Scientist: The target is PTS sugar transporter subunit IIA from an Acidobacteriota bacterium: MRLANLTHPELIFPHLAGSDRPTVLRAFADRLAEVSPVADAEDLYRRLCEREDLSSTGIGSGVAIPHCKMNGLSEVVVAIGLCEHPVDFDADDGEPVDLLFLLVSPEDAPAEHLQSLSAISKWVKANQHVEKIRQLDDAESIYELLERETD

The starting minibinder is: SEDDFLEEIEREFERLMRRMSPRGQREVIEYMRVLRKMARDGNLEAAIIVLKIFLGDLPPEDPNFSREDRQEFEDFLEELDD

A model of the two together, with the target as the first chain:
Amino acid sequence: MRLANLTHPELIFPHLAGSDRPTVLRAFADRLAEVSPVADAEDLYRRLCEREDLSSTGIGSGVAIPHCKMNGLSEVVVAIGLCEHPVDFDADDGEPVDLLFLLVSPEDAPAEHLQSLSAISKWVKANQHVEKIRQLDDAESIYELLERETD
Amino acid sequence: SEDDFLEEIEREFERLMRRMSPRGQREVIEYMRVLRKMARDGNLEAAIIVLKIFLGDLPPEDPNFSREDRQEFEDFLEELDD
């Protein structure tokens, strides 16, 4: 499964605002609700925060994978955000986060959820992708980076 | 090795499943399927990411999954990541 097939340039937000984790998650939820079938930005924000409260989704090297399940979706939604400023996410390596992969899944699609998480995780660990994506500042060039990579 | 990695994960997941509800067991089985494929494809660093996320994604309302069970799994992940 290719990460480029799970997202779209309209779901890429290269200048997310926010000075801390809750503020960044709210900005992300608000931006996603403007362009996707996610109908309720406040519900999305609440579910993302509830998931972060269980265990941080900061996976190291400035990357986090905030995620949750929501009703009313027919398929997984993947969005990408680059923070204007790195923020504390309580990541395992103690580093602040500036790159977010948001994963929102239907309540009844665990296989799609996990396949998408696997695709994100593989992409993040391959070919210096994280270093390359940080040099980009627009949605189209970020999406082109996703398209150049194979499975 | 990839075989050692898989054996340790499968052992821990089997122990975990014996303590979970049927719904929780189905979720663990899905994680095992993904992790097995990732490990066999050589994506061990990515598989560790999936494992760390699994701990926060554990069926949060499973009546048989205790705080002590969570701590034991966290300890396992720390040893595995060494």

Colleague: Every structure and outcome here is computed, and none has been checked by experiment.

Scientist: What does E45I+K52L+R70Q do to the binder?

Colleague: It is predicted to bind much more weakly. Originally, binder E45 lies against target K125, K52 forms a salt bridge with target D92, and R70 grazes target L54. All three charges go, and with no reliable placement for the variant, the blame can't be divided.

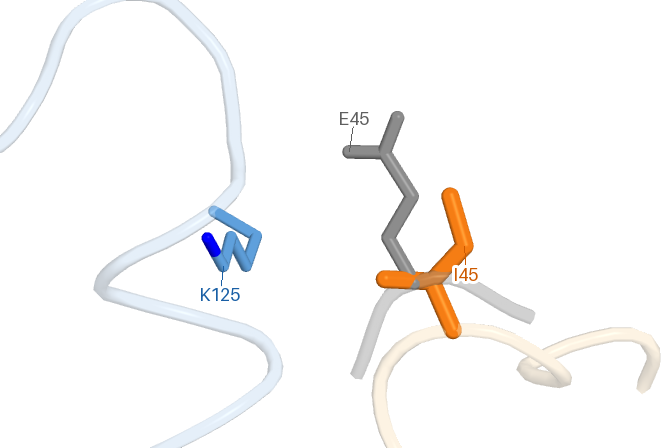
E45I beside target K125, with the old side chain gray, the new one orange and target residues blue. Throughout, dashed lines are the polar contacts of just the one model drawn; the discussion ignores those that don't recur across predictions.

Scientist: And E30R+K52V+G56E?

Colleague: The modelled interaction gets far weaker, with no dependable bound structure. Binder E30 starts out brushing target A111 and L114, and G56 brushing target R51, L54 and S55. Valine at 52 cannot make the D92 salt bridge, but any of the three changes could matter.

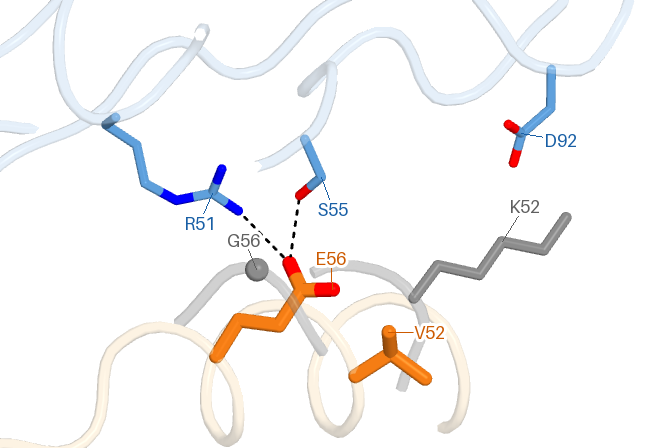
G56E and K52V with target R51, S55 and D92.

Scientist: What about Y31H+E45D+V50A?

Colleague: That is predicted to impair binding severely, and the binder's position is again uncertain. Its Y31, E45 and V50 rest against target L114, K125 and L117, respectively. Every replacement is smaller, so lost reach and hydrophobic cover are plausible causes.

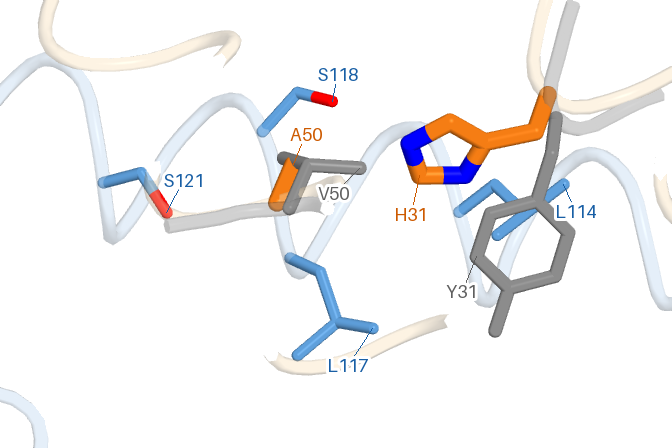
V50A and Y31H with target L114, L117, S118 and S121.

Scientist: How does I49A fare alone?

Colleague: It is predicted to bind much worse. The isoleucine, on binder helix 3, spans target I59, S121 and K125, whereas alanine reaches only I59. Binder I53 picks up I59 but loses target T57 and H67, and V50 loses L117. A methyl group seems too small to seat this helix.

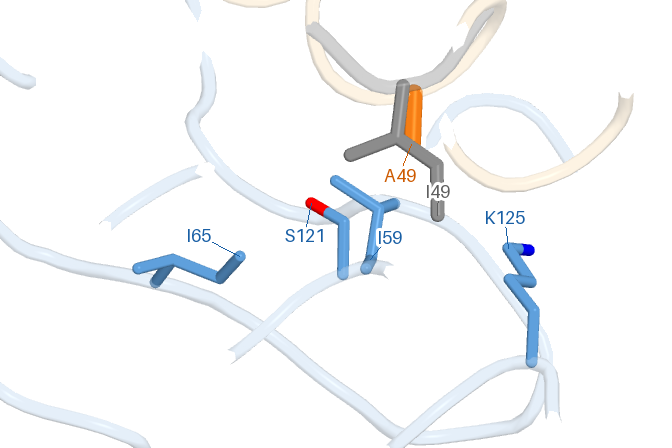
I49A among target I59, I65, S121 and K125.

Scientist: Next is Y31R+V50A+G56N.

Colleague: Predicted binding is far weaker, and no trustworthy complex emerges. The changes put a charge by target L114, shrink the side chain against L117 and add bulk near R51 and S55. Their effects can't be separated.

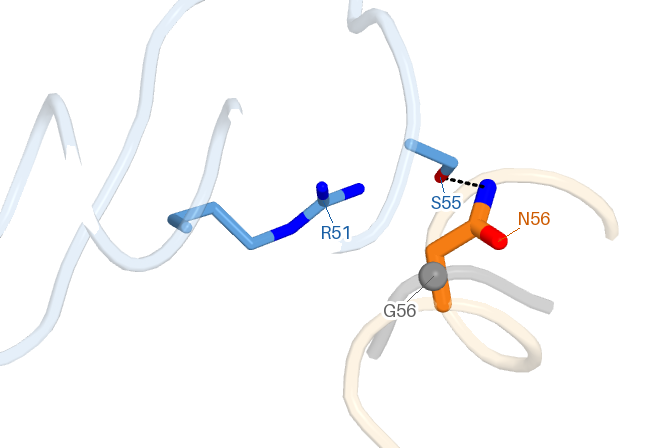
G56N near target R51 and S55.

Scientist: What happens with I49V+P60Q+D81M?

Colleague: The variant is predicted to bind more tightly and becomes the incumbent, the design to beat. Valine gives up target K125 but keeps I59 and S121. Q60 reaches target L54, where proline had no stable contact, while position 81 stays off the interface. Binder M38 gains target K122, I53 gains I59 and E61 forms a salt bridge with K69, though V34 loses L114. Removing proline may settle helix 3, but no single change can take the credit.

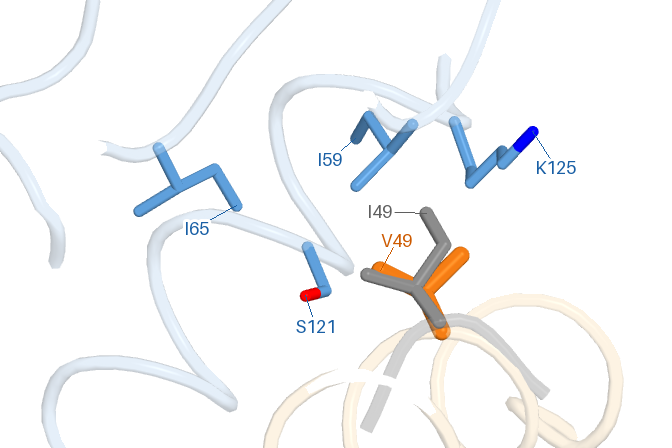
I49V with target I59, I65, S121 and K125.

Scientist: From there, E27A+E45K+V49R?

Colleague: The modelled interaction gets weaker. Alanine removes binder E27's salt bridge with target K69, and K45 hardly reaches target K125. R49 leaves target I59 and S121 and sets its positive charge beside K125. All three changes shift the binder's charge upward near target lysines, which is probably unfavorable.

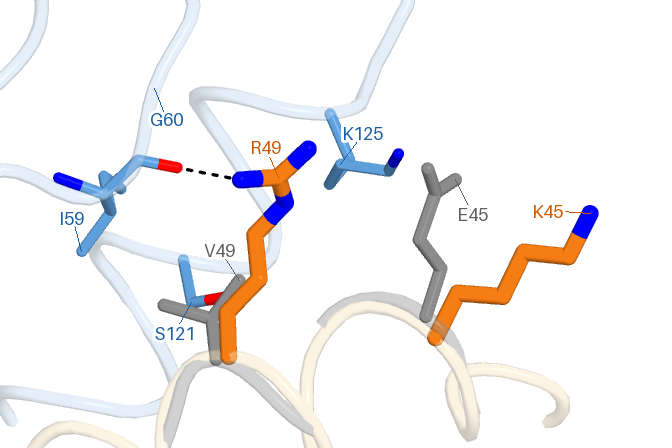
V49R and E45K with target I59, G60, S121 and K125.

Scientist: How about M38L+I53F+Q60L?

Colleague: It is predicted to bind worse. L38 keeps methionine's contacts with target S118 and K122. F53 adds target I65 to isoleucine's T57, I59, H67 and L117, and L60 adds R51. However, binder V50 comes away from target L117, and D57 fits less closely against H67. The ring may displace its neighbors, though it isn't tested alone.

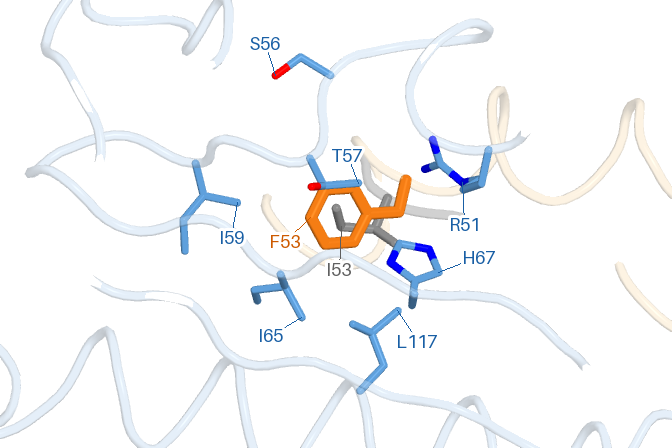
I53F amid target R51, T57, I59, I65, H67 and L117.

Scientist: And R33W?

Colleague: This change is predicted to impair binding. Neither side chain, on binder helix 2, touches the target consistently. Binder V34 and V49 even regain target L114 and K125, so the contacts don't explain the result.

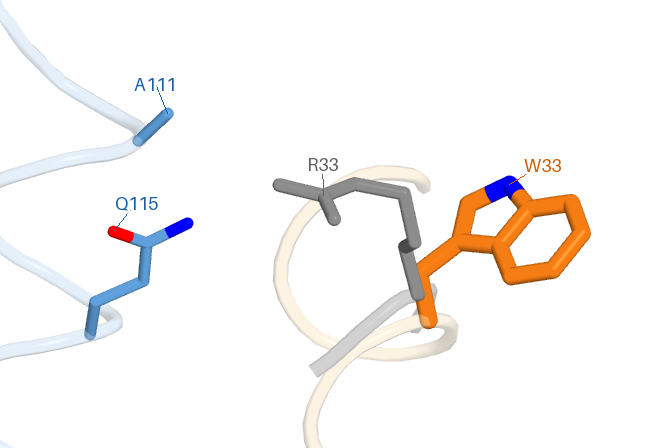
R33W with target A111 and Q115.

Scientist: What does E45Y do?

Colleague: Predicted binding becomes much weaker. Tyrosine lies against target K125 as glutamate does, and the backbone of binder A46 gains a hydrogen bond to target S121. The likeliest cost is the lost negative charge beside the lysine.

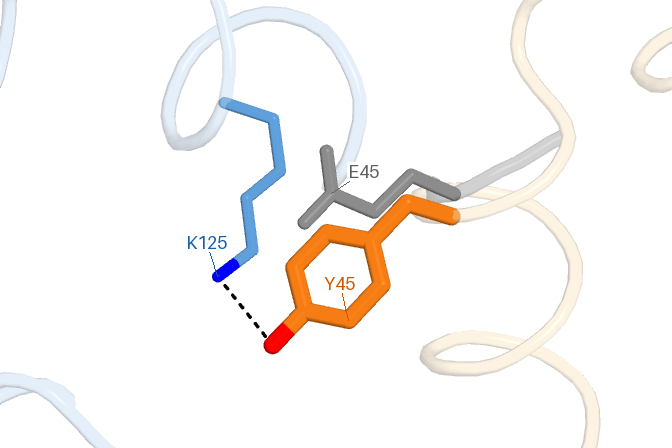
E45Y next to target K125.

Scientist: And D57N?

Colleague: It is predicted to bind more weakly. Binder D57, on helix 3, makes a salt bridge with target R51 and a hydrogen bond with H67. Asparagine hydrogen-bonds to both but cannot form the ion pair, and binder I53 trades target T57 and H67 for I65. The two side chains are nearly the same size, so the charge appears to matter.

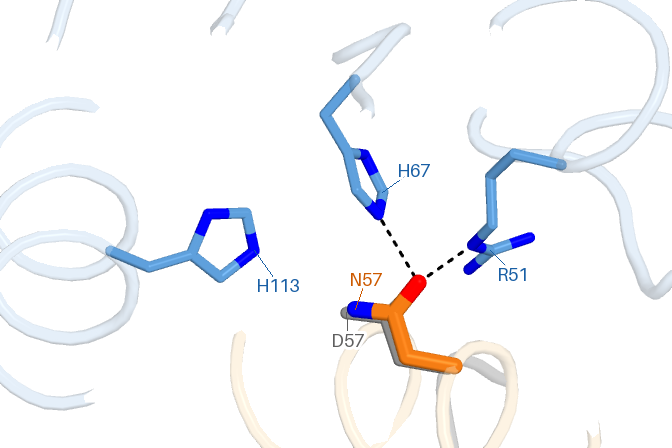
D57N with target R51, H67 and H113.

Scientist: What comes of M32L?

Colleague: It is predicted to improve binding, so it joins the incumbent. Neither residue has a lasting target contact, and the interface offers no explanation. Leucine might stabilize binder helix 2, but that is a guess.

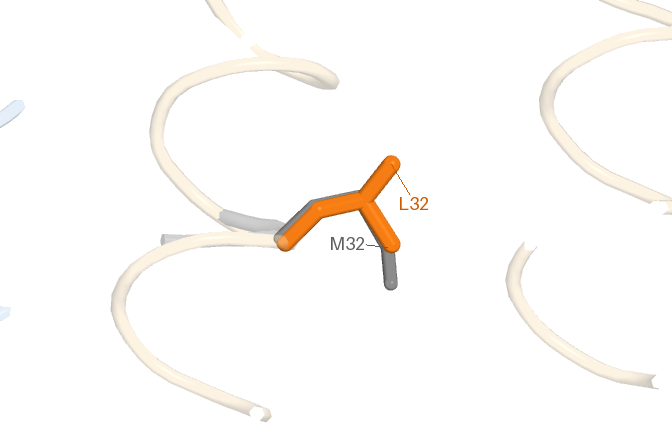
M32L, with no target residue close enough to draw.

Scientist: Then E30P+K52R+E61R?

Colleague: The variant is predicted to bind worse. Binder E30 here touches target A111 and L114, while proline only skims L114 and may distort helix 2. Position 52 stays marginal at target D92. R61 replaces a salt bridge to target K69 with a like charge, and the bridges from binder E27 to K69 and E45 to K125 also vanish. Both distortion and repulsion could contribute.

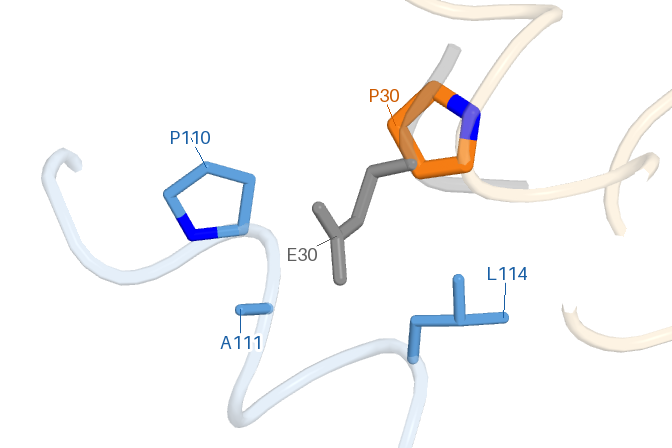
E30P with target P110, A111 and L114.

Scientist: How does V34L do?

Colleague: The modelled interaction gets stronger, and the change is kept. From binder helix 2, valine scarcely reaches target L114 and S118, whereas leucine sits against both. Its extra length seems to close a gap, outweighing binder E30's lost contact with target A111.

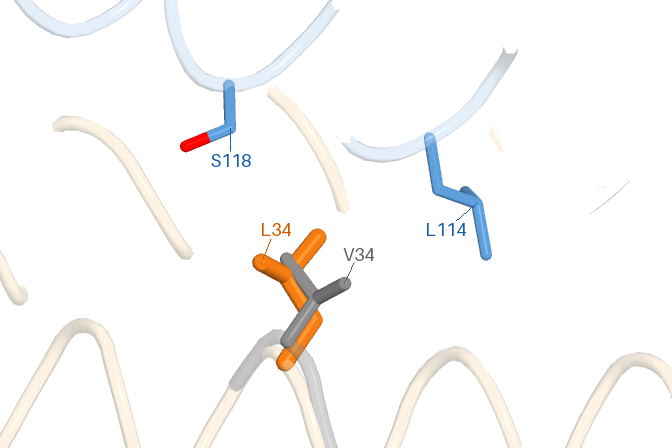
V34L with target L114 and S118.

Scientist: And Y31K?

Colleague: It is predicted to bind more weakly. Lysine still touches target L114, but binder L34 loses S118 and E27 loses its salt bridge to K69. The broad ring probably supports this helix against the target better than a flexible, charged chain.

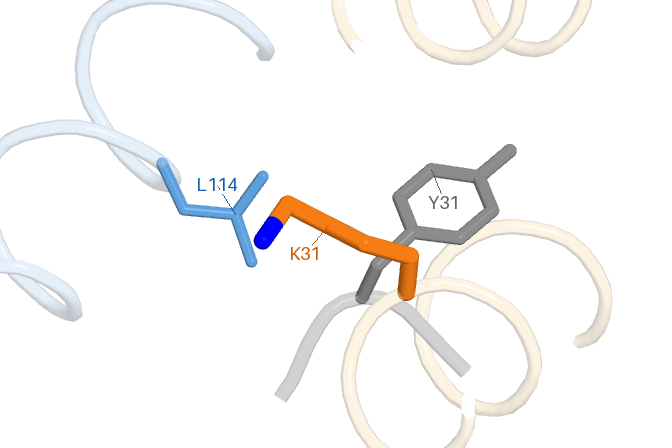
Y31K beside target L114.

Scientist: What about E45Q+I53E+D57E?

Colleague: Together they are predicted to impair binding greatly. Position 45 only grazes target K125 with either residue. E53 gains a salt bridge to target R51 but abandons I59 and L117, while E57 leaves R51 and H67 for H113. A charge in the hydrophobic site is probably costly, and the longer acid at 57 may be misplaced.

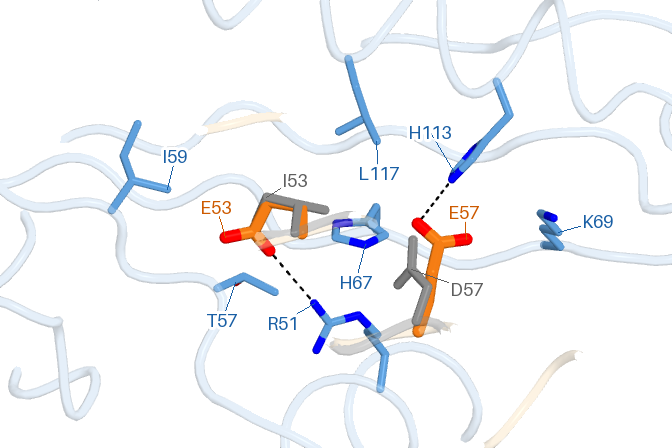
I53E and D57E with target R51, T57, I59, H67, H113 and L117.

Scientist: And R67S?

Colleague: Predicted binding is essentially unchanged, so the incumbent stays. On binder helix 4, serine loses arginine's contact with target L54, and binder R70 loses its hydrogen bond to that residue's backbone. These contacts appear dispensable.

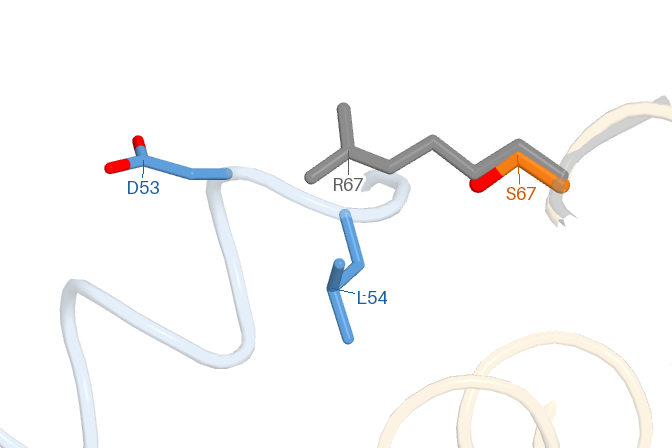
R67S near target D53 and L54.

Scientist: What happens with E30L+I53L+R67A?

Colleague: It is predicted to bind better and takes over as incumbent. L30 rests against target P110 and A111, where glutamate now only brushes A111 and L114. L53 keeps isoleucine's contacts, including the backbone hydrogen bond to target R51, and adds I65. Binder V50 gains target S118, while A67 lets go of L54. Since serine at 67 is neutral, the leucines are the likelier source of the gain.

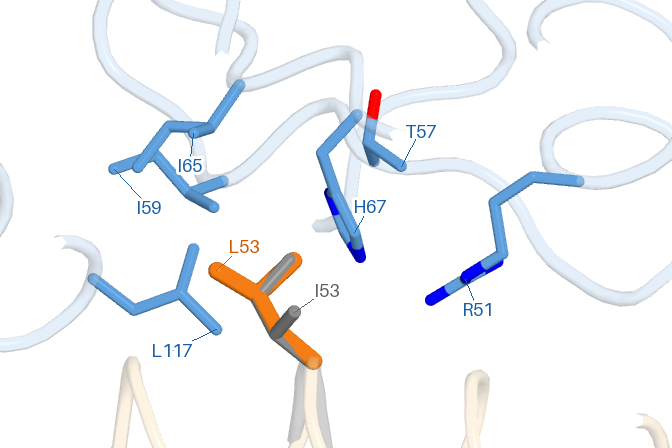
I53L with target R51, T57, I59, I65, H67 and L117.

Scientist: And Y31D+V50L+E61Q?

Colleague: The modelled interaction gets much weaker. D31 all but loses tyrosine's contact with target L114, and Q61 gives up the salt bridge to K69. L50 keeps valine's contacts with target L117 and S118, but binder L53 loses I59, L30 loses P110, and E45's salt bridge to K125 breaks. Thinner hydrophobic cover and lost ion pairs may both count.

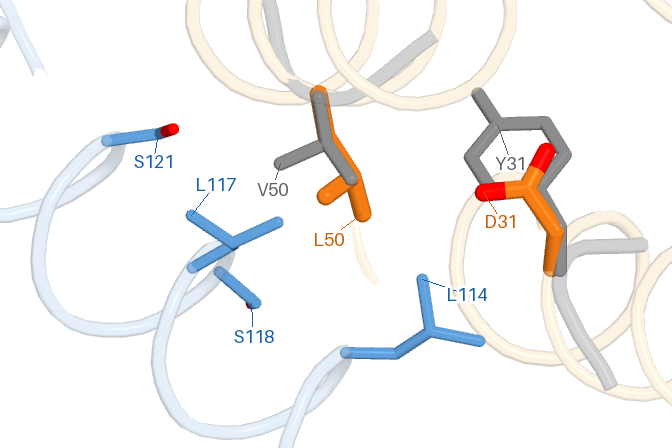
V50L and Y31D with target L114, L117, S118 and S121.

Scientist: Which design comes out best overall?

Colleague: The one carrying E30L+M32L+V34L+I49V+I53L+P60Q+R67A+D81M. It has a confidently modelled interface and is predicted to bind far more tightly than the start.

Its sequence is: SEDDFLEEIEREFERLMRRMSPRGQREVILYLRLLRKMARDGNLEAAIVVLKLFLGDLPQEDPNFSAEDRQEFEDFLEELMD

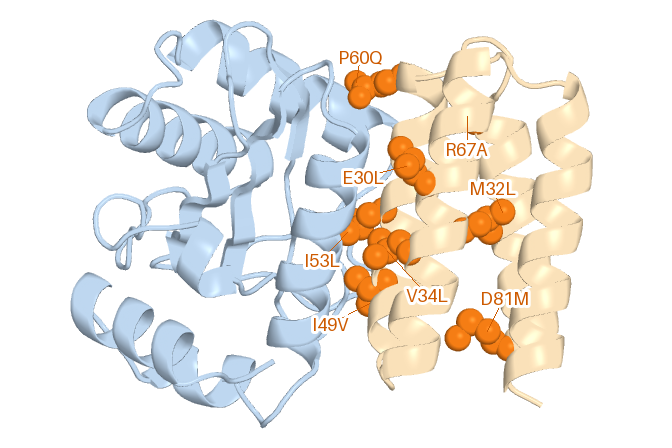
The final complex, with the target pale blue, the binder pale orange and side chains that differ from the start as orange spheres.

Scientist: So what does this target want from a binder?

Colleague: The predictions favor close hydrophobic packing from two helices. On binder helix 2, that means tyrosine at 31 and leucine at 34 against target L114, probably with leucine at 30 by P110 and A111. On helix 3, they favor medium aliphatic side chains: valine at 49 against target I59 and S121, valine at 50 against L117, and leucine at 53 among T57, I59, I65, H67 and L117.

Around that core, they favor acids facing the target's basic residues: binder D57 at R51 and H67, E45 at K125 and, on less direct evidence, E27 and E61 at K69. Binder K52 pairs with target D92 but is never changed alone. Away from the interface, leucine at 32 and arginine at 33 are favored for unclear reasons.

The predictions argue against alanine at 49, lysine at 31, asparagine at 57 and tyrosine at 45. Combined changes also caution against charges at 49 or 53, a bulky ring at 53, alanine at 50, and positive side chains facing target K69 or K125.